A histidine stands out from the largely aliphatic, helical surface that forms the binding site on this carboxymuconolactone decarboxylase-like domain-containing protein from Gammaproteobacteria. The partner examined here is an 86-residue minibinder. All structures and effects described come from structure prediction, and none has been measured in a binding experiment.

The target sequence is: MDSKTKELIAIGASITANCIPCLDFHITKAREYGATEKELIIASKIGQHVKNGADKKVSEHAAKQLSQFHEEQVDDVCQCD

The starting binder is: SSEVDEIIETAMELFDEVLENEDFKSASKDPEKAEEVLFDIVDDLPDNPIELLFLANAVQLIAKGMPPEEAKELMKETIKEYLEES

Co-folded model of the target and the binder:
């Protein structure tokens, strides 16, 4: 796998990881290896799309856990363990 | 399309290979090490940048604590949405 491709992949991963210094570094390196603006934008958009999907899943999970916590704890379950 | 389906199949096969790899299992909770192991696993494979872009993102989610099966399902959904919108 060539260096340009590795750096483009790392741009998306940097966005998913919320690492601004990583993102800046990999954009710079990808440009040095000849990545076009289109390639940089595509890599960035993929990372943003994945991050948004993951954020949505986390938010849905949290809402489910907190709703169950309020309904279950008070009236329905008494465990003395 | 058949092109979208083929890309998804390739990505899911690569994902399975990564998840089953013993070096990845040992490194999967360290983002930097997990990424290094990913690139070692896929370095011998044909150049398929779209699949690798999504796979590298999934590796970061697993390292942050997402269950691997959940990360796999998210990537499958996300690849399909991305390619069908493009």
């Amino acid at each position: 796998m060539d260096s340009k491709t590795k750096e483009l992949i790392a741009i998306g991963a940097s966005i998913t990881a919320n690492c601004i210094p990583c993102l800046d570094f990999h954009i710079t390196k990808a440009r040095e290896y000849g990545a076009t603006e289109k390639e940089l934008i595509i890599a960035s958009k993929i990372g943003q799309h994945v991050k948004n999907g993951a954020d949505k899943k986390v938010s849905e999970h949290a809402a489910k856990q907190l709703s169950q916590f309020h309904e279950e704890q008070v009236d329905d379950v008494c465990q003395c363990d | 399309s058949s092109e979208v389906d083929e890309i998804i199949e390739t990505a899911m096969e690569l994902f399975d290979e990564v998840l089953e790899n013993e070096d990845f299992k040992s490194a999967s909770k360290d983002p930097e090490k997990a990424e290094e192991v990913l690139f070692d696993i896929v370095d011998d494979l044909p150049d398929n940048p779209i699949e690798l872009l999504f796979l590298a993102n999934a590796v970061q989610l697993i390292a942050k604590g997402m269950p691997p099966e959940e990360a796999k399902e998210l990537m499958k959904e996300t690849i399909k949405e991305y390619l069908e919108e493009s």

Replacements are always made in the binder. Each mutant is built from and compared with the baseline, the best design up to that point.

The first mutant, Gln60Met, changes a helix 4 residue that rests against the target's Ala13. Predicted binding is essentially unchanged, and the starting design remains the baseline. Methionine meets the same alanine, so removing the polar amide seems to offer little here.

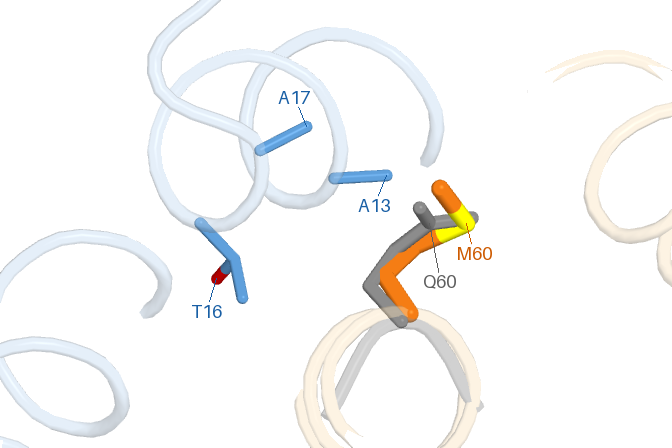
Gln60Met near target Ala13, Thr16 and Ala17, with the old side chain in gray, the new one in orange and target residues in blue. Here and below, any dashes link polar atoms that lie close in one sampled model; the discussion ignores those that don't recur across predictions.

Leu74Lys replaces a helix 5 leucine lying across target Gly53, Ala54 and Lys57. This mutant scores below the baseline and cannot be placed reliably on the target. A positive charge is probably unwelcome on a nonpolar patch beside another lysine.

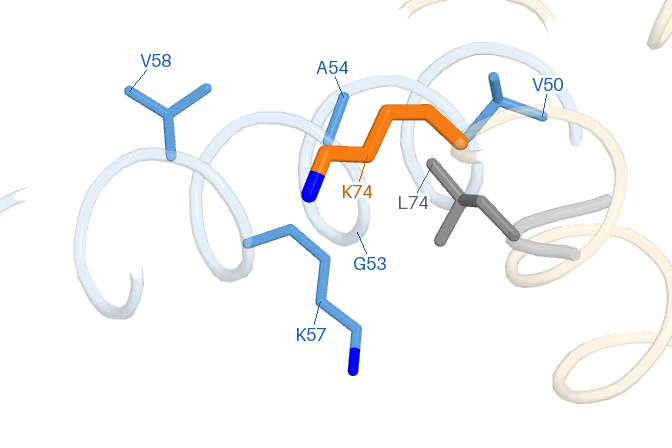
Leu74Lys with target Val50, Gly53, Ala54, Lys57 and Val58.

Leu74Val revisits that position together with Glu70Asp, which shortens a glutamate that only grazes target Lys57. The pair is predicted to improve binding greatly and becomes the baseline. Asp70 lies against Lys57 and forms a salt bridge with it, while the binder's Glu77 loses its own bridge to that lysine. Val74 keeps the leucine's partners. Shorter side chains may let helix 5 sit more snugly, though the two contributions cannot be separated.

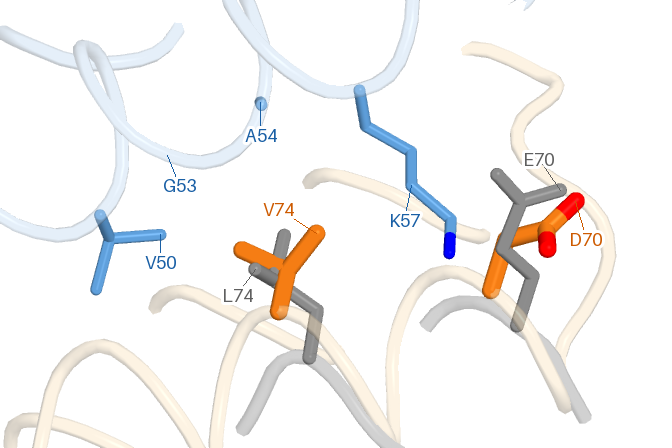
Leu74Val and Glu70Asp with target Val50, Gly53, Ala54 and Lys57.

Asp43Ile and Leu61Asp alter, respectively, a helix 3 residue hydrogen-bonded to the backbone of target Met1 and a helix 4 residue touching target Val50 and Ala54. The mutant scores far below the baseline, with no dependable binding mode. Burying a carboxylate against nonpolar side chains is a plausible cause, but the change at position 43 may also matter.

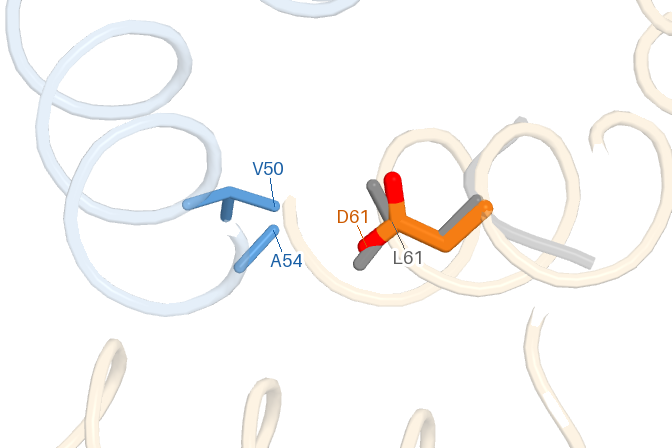
Leu61Asp, overlaid on the earlier design's pose, with target Val50 and Ala54.

The next mutant combines Glu35Asn, at the fringe of target Ile9 and Ala10, with Leu53Met, where leucine nestles among target Leu8, Ile9 and Ile46. It scores level with the baseline and is not retained. Asn35 makes no lasting contact, while Met53 keeps the leucine's partners and adds target Ala43. This hydrophobic pocket apparently accepts a flexible side chain of similar size.

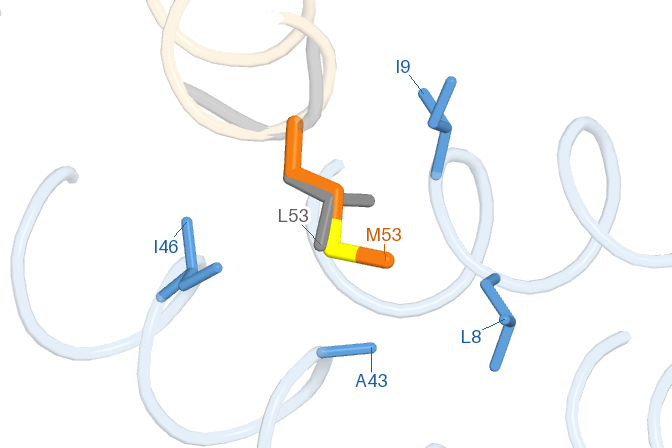
Leu53Met with target Leu8, Ile9, Ala43 and Ile46.

Leu52Ser and Glu73Arg affect two marginal contacts, the former with target Met1 and Ile9, the latter with target Lys57. Predicted binding hardly moves, so the baseline stands. Ser52 stays peripheral, and Arg73 brings a positive charge near Lys57 without evident cost, perhaps because solvent screens charges at the rim.

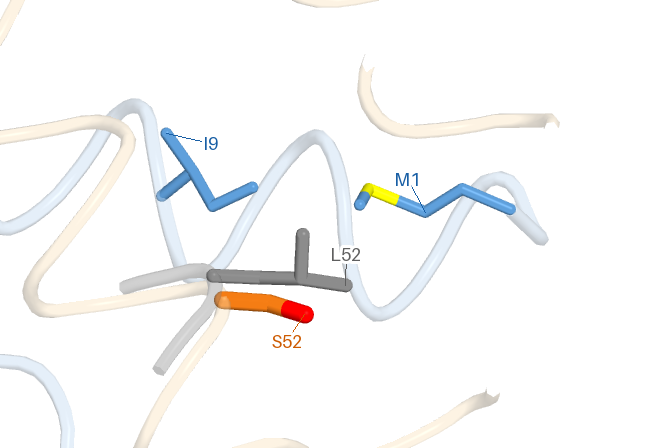
Leu52Ser with target Met1 and Ile9.

Ala56Val and Glu69Asp arrive with two reversions, Asp70Glu and Val74Leu. In the baseline, Ala56 touches target Ile9, Glu69 has no regular partner, Asp70 pairs with target Lys57, and Val74 covers target Gly53, Ala54 and Lys57. Together the replacements are predicted to impair binding severely. Val56 and Leu74 keep their predecessors' partners and Asp69 remains free, but Glu70 loses the salt bridge. This is consistent with the value of the Asp70 and Val74 pair, although added bulk at position 56 could share responsibility.

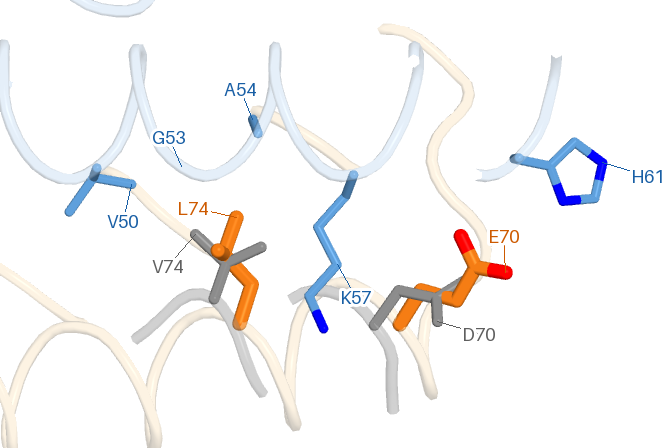
Val74Leu and Asp70Glu with target Val50, Gly53, Ala54, Lys57 and His61.

Val42Thr adds a hydroxyl to a helix 3 position that just brushes target Met1. The mutant scores alongside the baseline and is set aside. Threonine has much the same shape and remains equally peripheral, which probably explains the indifference.

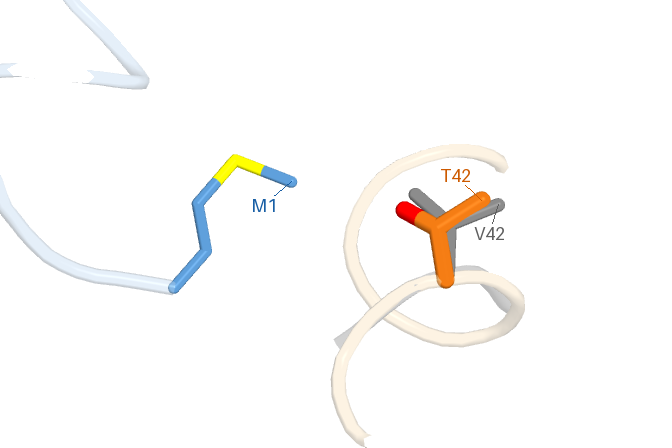
Val42Thr beside target Met1.

Val42Thr and Gln60Met then return with Asn57Ala and Glu81Asp. The binder's Asn57 sits against target Gly12 and Val50 and hydrogen-bonds to the backbone of Ala13. Gln60 also touches that alanine, while Val42 and Glu81 skim target Met1 and His49, respectively. This mutant scores far above the baseline, and all four replacements are carried forward.

Ala57 now contacts target Thr16 and Val50, and Met60 spreads across target Ala13, Thr16 and Ala17. Thr42 stays marginal, Asp81 has no stable partner, and the binder's Asp43 gains a salt bridge to target Lys6. A small residue at position 57 may let helix 4 settle closer, giving methionine more surface to cover. Val42Thr and Gln60Met each did little alone, but Asn57Ala is not tested separately, so its role remains an inference.

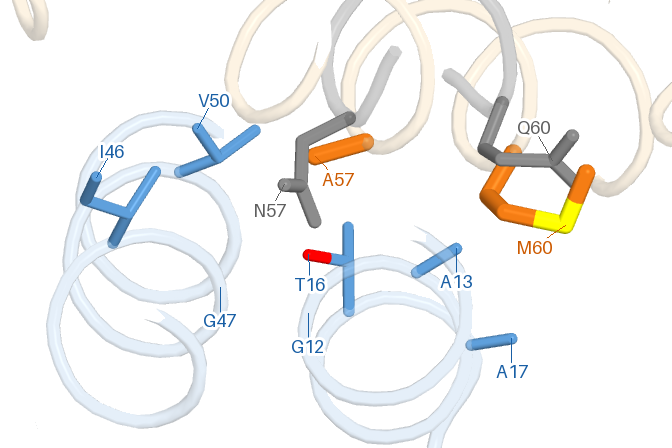
Asn57Ala and Gln60Met with target Gly12, Ala13, Thr16, Ala17, Ile46, Gly47 and Val50.

Leu53Ile changes the branching of a side chain now held by target Ile9, Ala43 and Ile46. No appreciable effect on binding is predicted, and leucine stays. Isoleucine also reaches target Leu8, while the binder's Phe39 trades target Met1 and Ile9 for Glu7 and Ala10. The contacts appear to be redistributed without net benefit.

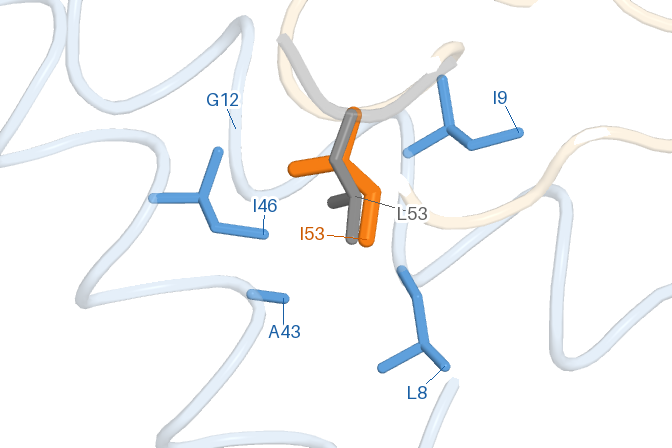
Leu53Ile with target Leu8, Ile9, Gly12, Ala43 and Ile46.

The same Leu53Ile replacement is next joined by Phe39Tyr, Lys64Gln and Glu85Pro. Phe39 lies against target Met1, Lys6 and Ile9, Lys64 touches target Ala17 and hydrogen-bonds to its backbone, and Glu85 is in faint contact with target His49. The combination is predicted to impair binding. Ile53 again adds target Leu8, and Tyr39 exchanges the Met1 contact for a hydrogen bond to the Lys6 backbone. Gln64 lacks the lysine's hydrogen bond, and Pro85, a poor helix former, makes no sustained contact. Since Leu53Ile was neutral alone, the loss probably involves one or more of the other three.

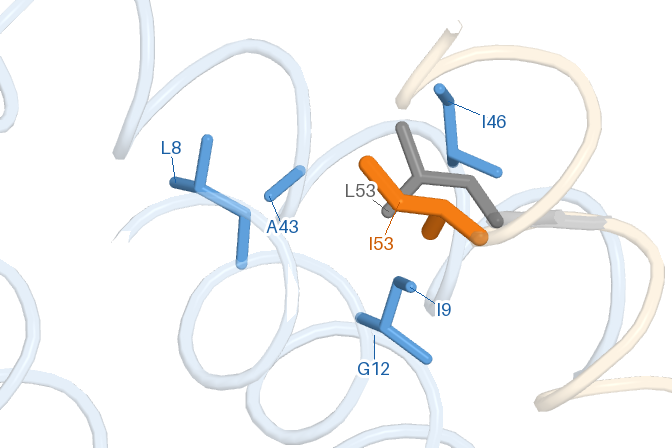
Leu53Ile, as part of the combined mutant, with target Leu8, Ile9, Gly12, Ala43 and Ile46.

Glu35Gly removes a side chain bordering target Ala10 and Ala13, while Ala57Phe enlarges the one facing target Thr16 and Val50. The result scores far below the baseline, and its placement becomes uncertain. A phenyl ring probably cannot fit where the helices approach so closely, though glycine may also destabilize helix 3.

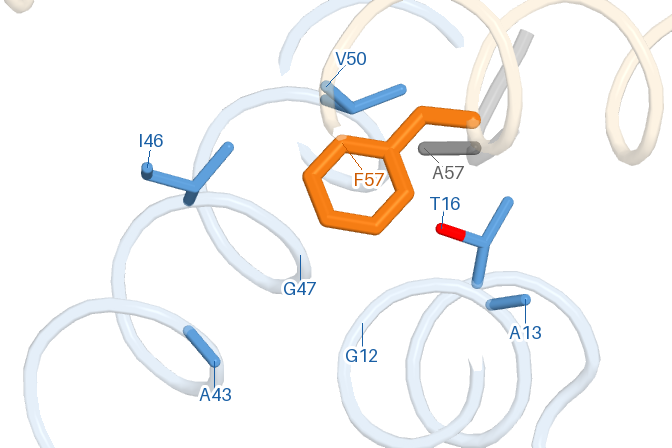
Ala57Phe with target Gly12, Ala13, Thr16, Ala43, Ile46, Gly47 and Val50.

Ala57Asn restores the original residue opposite target Thr16 and Val50, accompanied by Thr78Asn, where threonine touches target His49 and Val50. A large loss of binding is predicted, and no trustworthy pose emerges. Earlier designs accommodated Asn57, so its size alone is an unlikely explanation. Two polar amides near Val50, with the loss of threonine's methyl group, may be more than this patch tolerates.

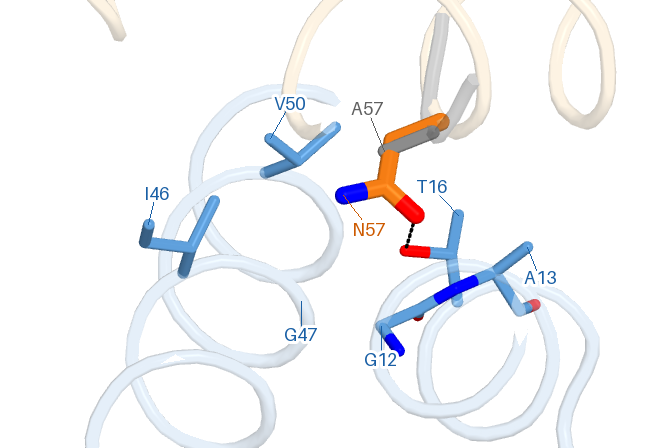
Ala57Asn with target Gly12, Ala13, Thr16, Ile46, Gly47 and Val50.

Leu53Val and Leu61Ala trim two helix 4 leucines, the first touching target Ile9, Ala43 and Ile46, the second target Thr16, Val50 and Ala54. Here the mutant scores well below the baseline and has no convincing position on the target. The smaller side chains presumably leave gaps in the hydrophobic center, although either replacement could dominate.

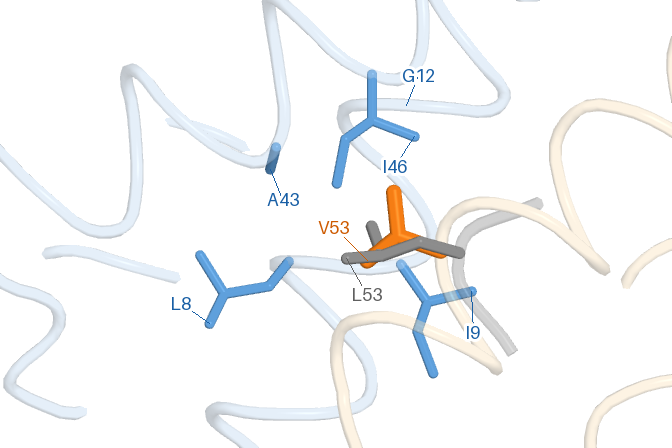
Leu53Val with target Leu8, Ile9, Gly12, Ala43 and Ile46.

Tyr82Trp changes the aromatic residue in helix 5 that rests on target Ile46 and His49. This single replacement is predicted to improve binding and is adopted. Tryptophan keeps both partners and extends to target Lys45, while the binder's Phe54 and Thr78 make additional contacts with His49, the latter through a backbone hydrogen bond. The broader ring likely buries more surface around the histidine.

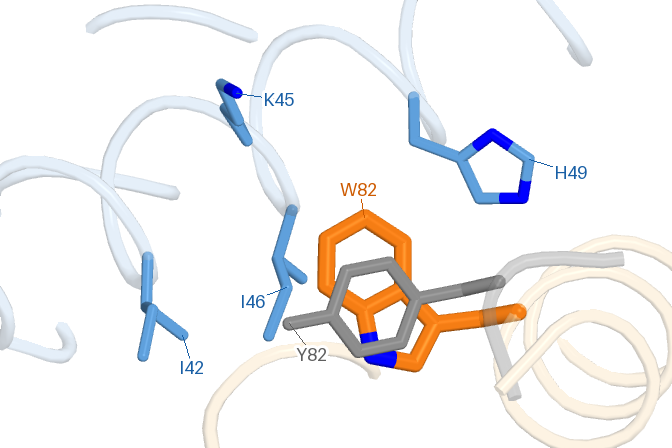
Tyr82Trp with target Ile42, Lys45, Ile46 and His49.

Glu20Ala, in helix 1 and without a persistent target contact, is paired with Leu53Ile in the pocket formed by target Ile9, Ala43 and Ile46. The mutant scores on a par with the baseline, which is kept. Ala20 remains out of contact, Ile53 again picks up target Leu8, and the binder's Phe39 shifts away from target Met1 and Ile9. As before, the gains and losses seem to balance.

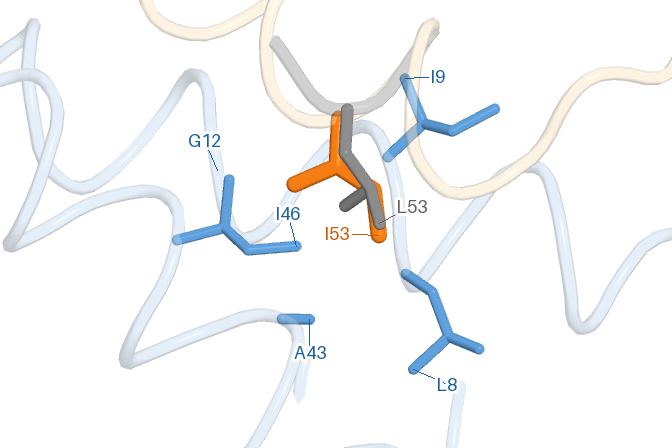
Leu53Ile, from the mutant also carrying Glu20Ala, with target Leu8, Ile9, Gly12, Ala43 and Ile46.

The best design overall carries Val42Thr, Asn57Ala, Gln60Met, Glu70Asp, Leu74Val, Glu81Asp and Tyr82Trp. It scores far above the starting binder, and its interface is predicted with confidence.

Its sequence is: SSEVDEIIETAMELFDEVLENEDFKSASKDPEKAEEVLFDITDDLPDNPIELLFLAAAVMLIAKGMPPEDAKEVMKETIKDWLEES

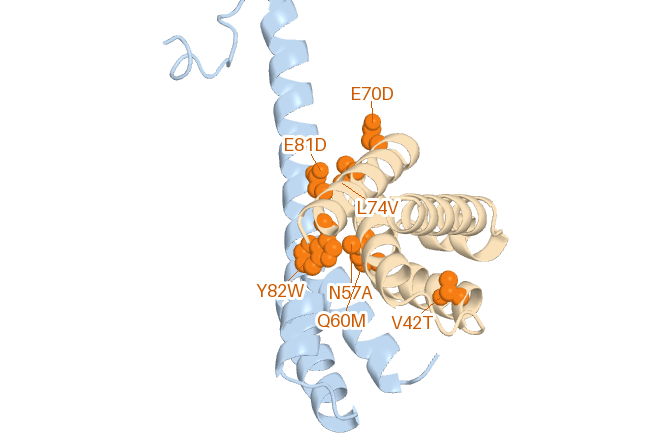
The final complex, with the target in pale blue, the binder in pale orange and side chains that differ from the start as orange spheres.

For this target, the predictions favor a closely fitted hydrophobic center supplied by helix 4. Binder position 53 takes leucine, isoleucine or methionine against target Ile9 and Ile46. Phe54, a small Ala57 and Leu61 surround target Val50, and Met60 covers target Ala13, Thr16 and Ala17. On helix 5, the preferred arrangement is a compact Val74 over target Gly53 and Ala54, Asp70 paired with target Lys57, and Thr78 with a large aromatic Trp82 at target His49. The best design also retains Phe39 and Asp43 near the target's N-terminus, and the hydrogen bond from Lys64 to the backbone of target Ala17.

Peripheral binder positions such as 20, 42, 52 and 73 appear tolerant. The predictions disfavor lysine at position 74 and, on the less direct evidence of combined mutants, a charge at 61, a bulky ring at 57, paired amides at 57 and 78, and shrinking the leucines at 53 and 61 together.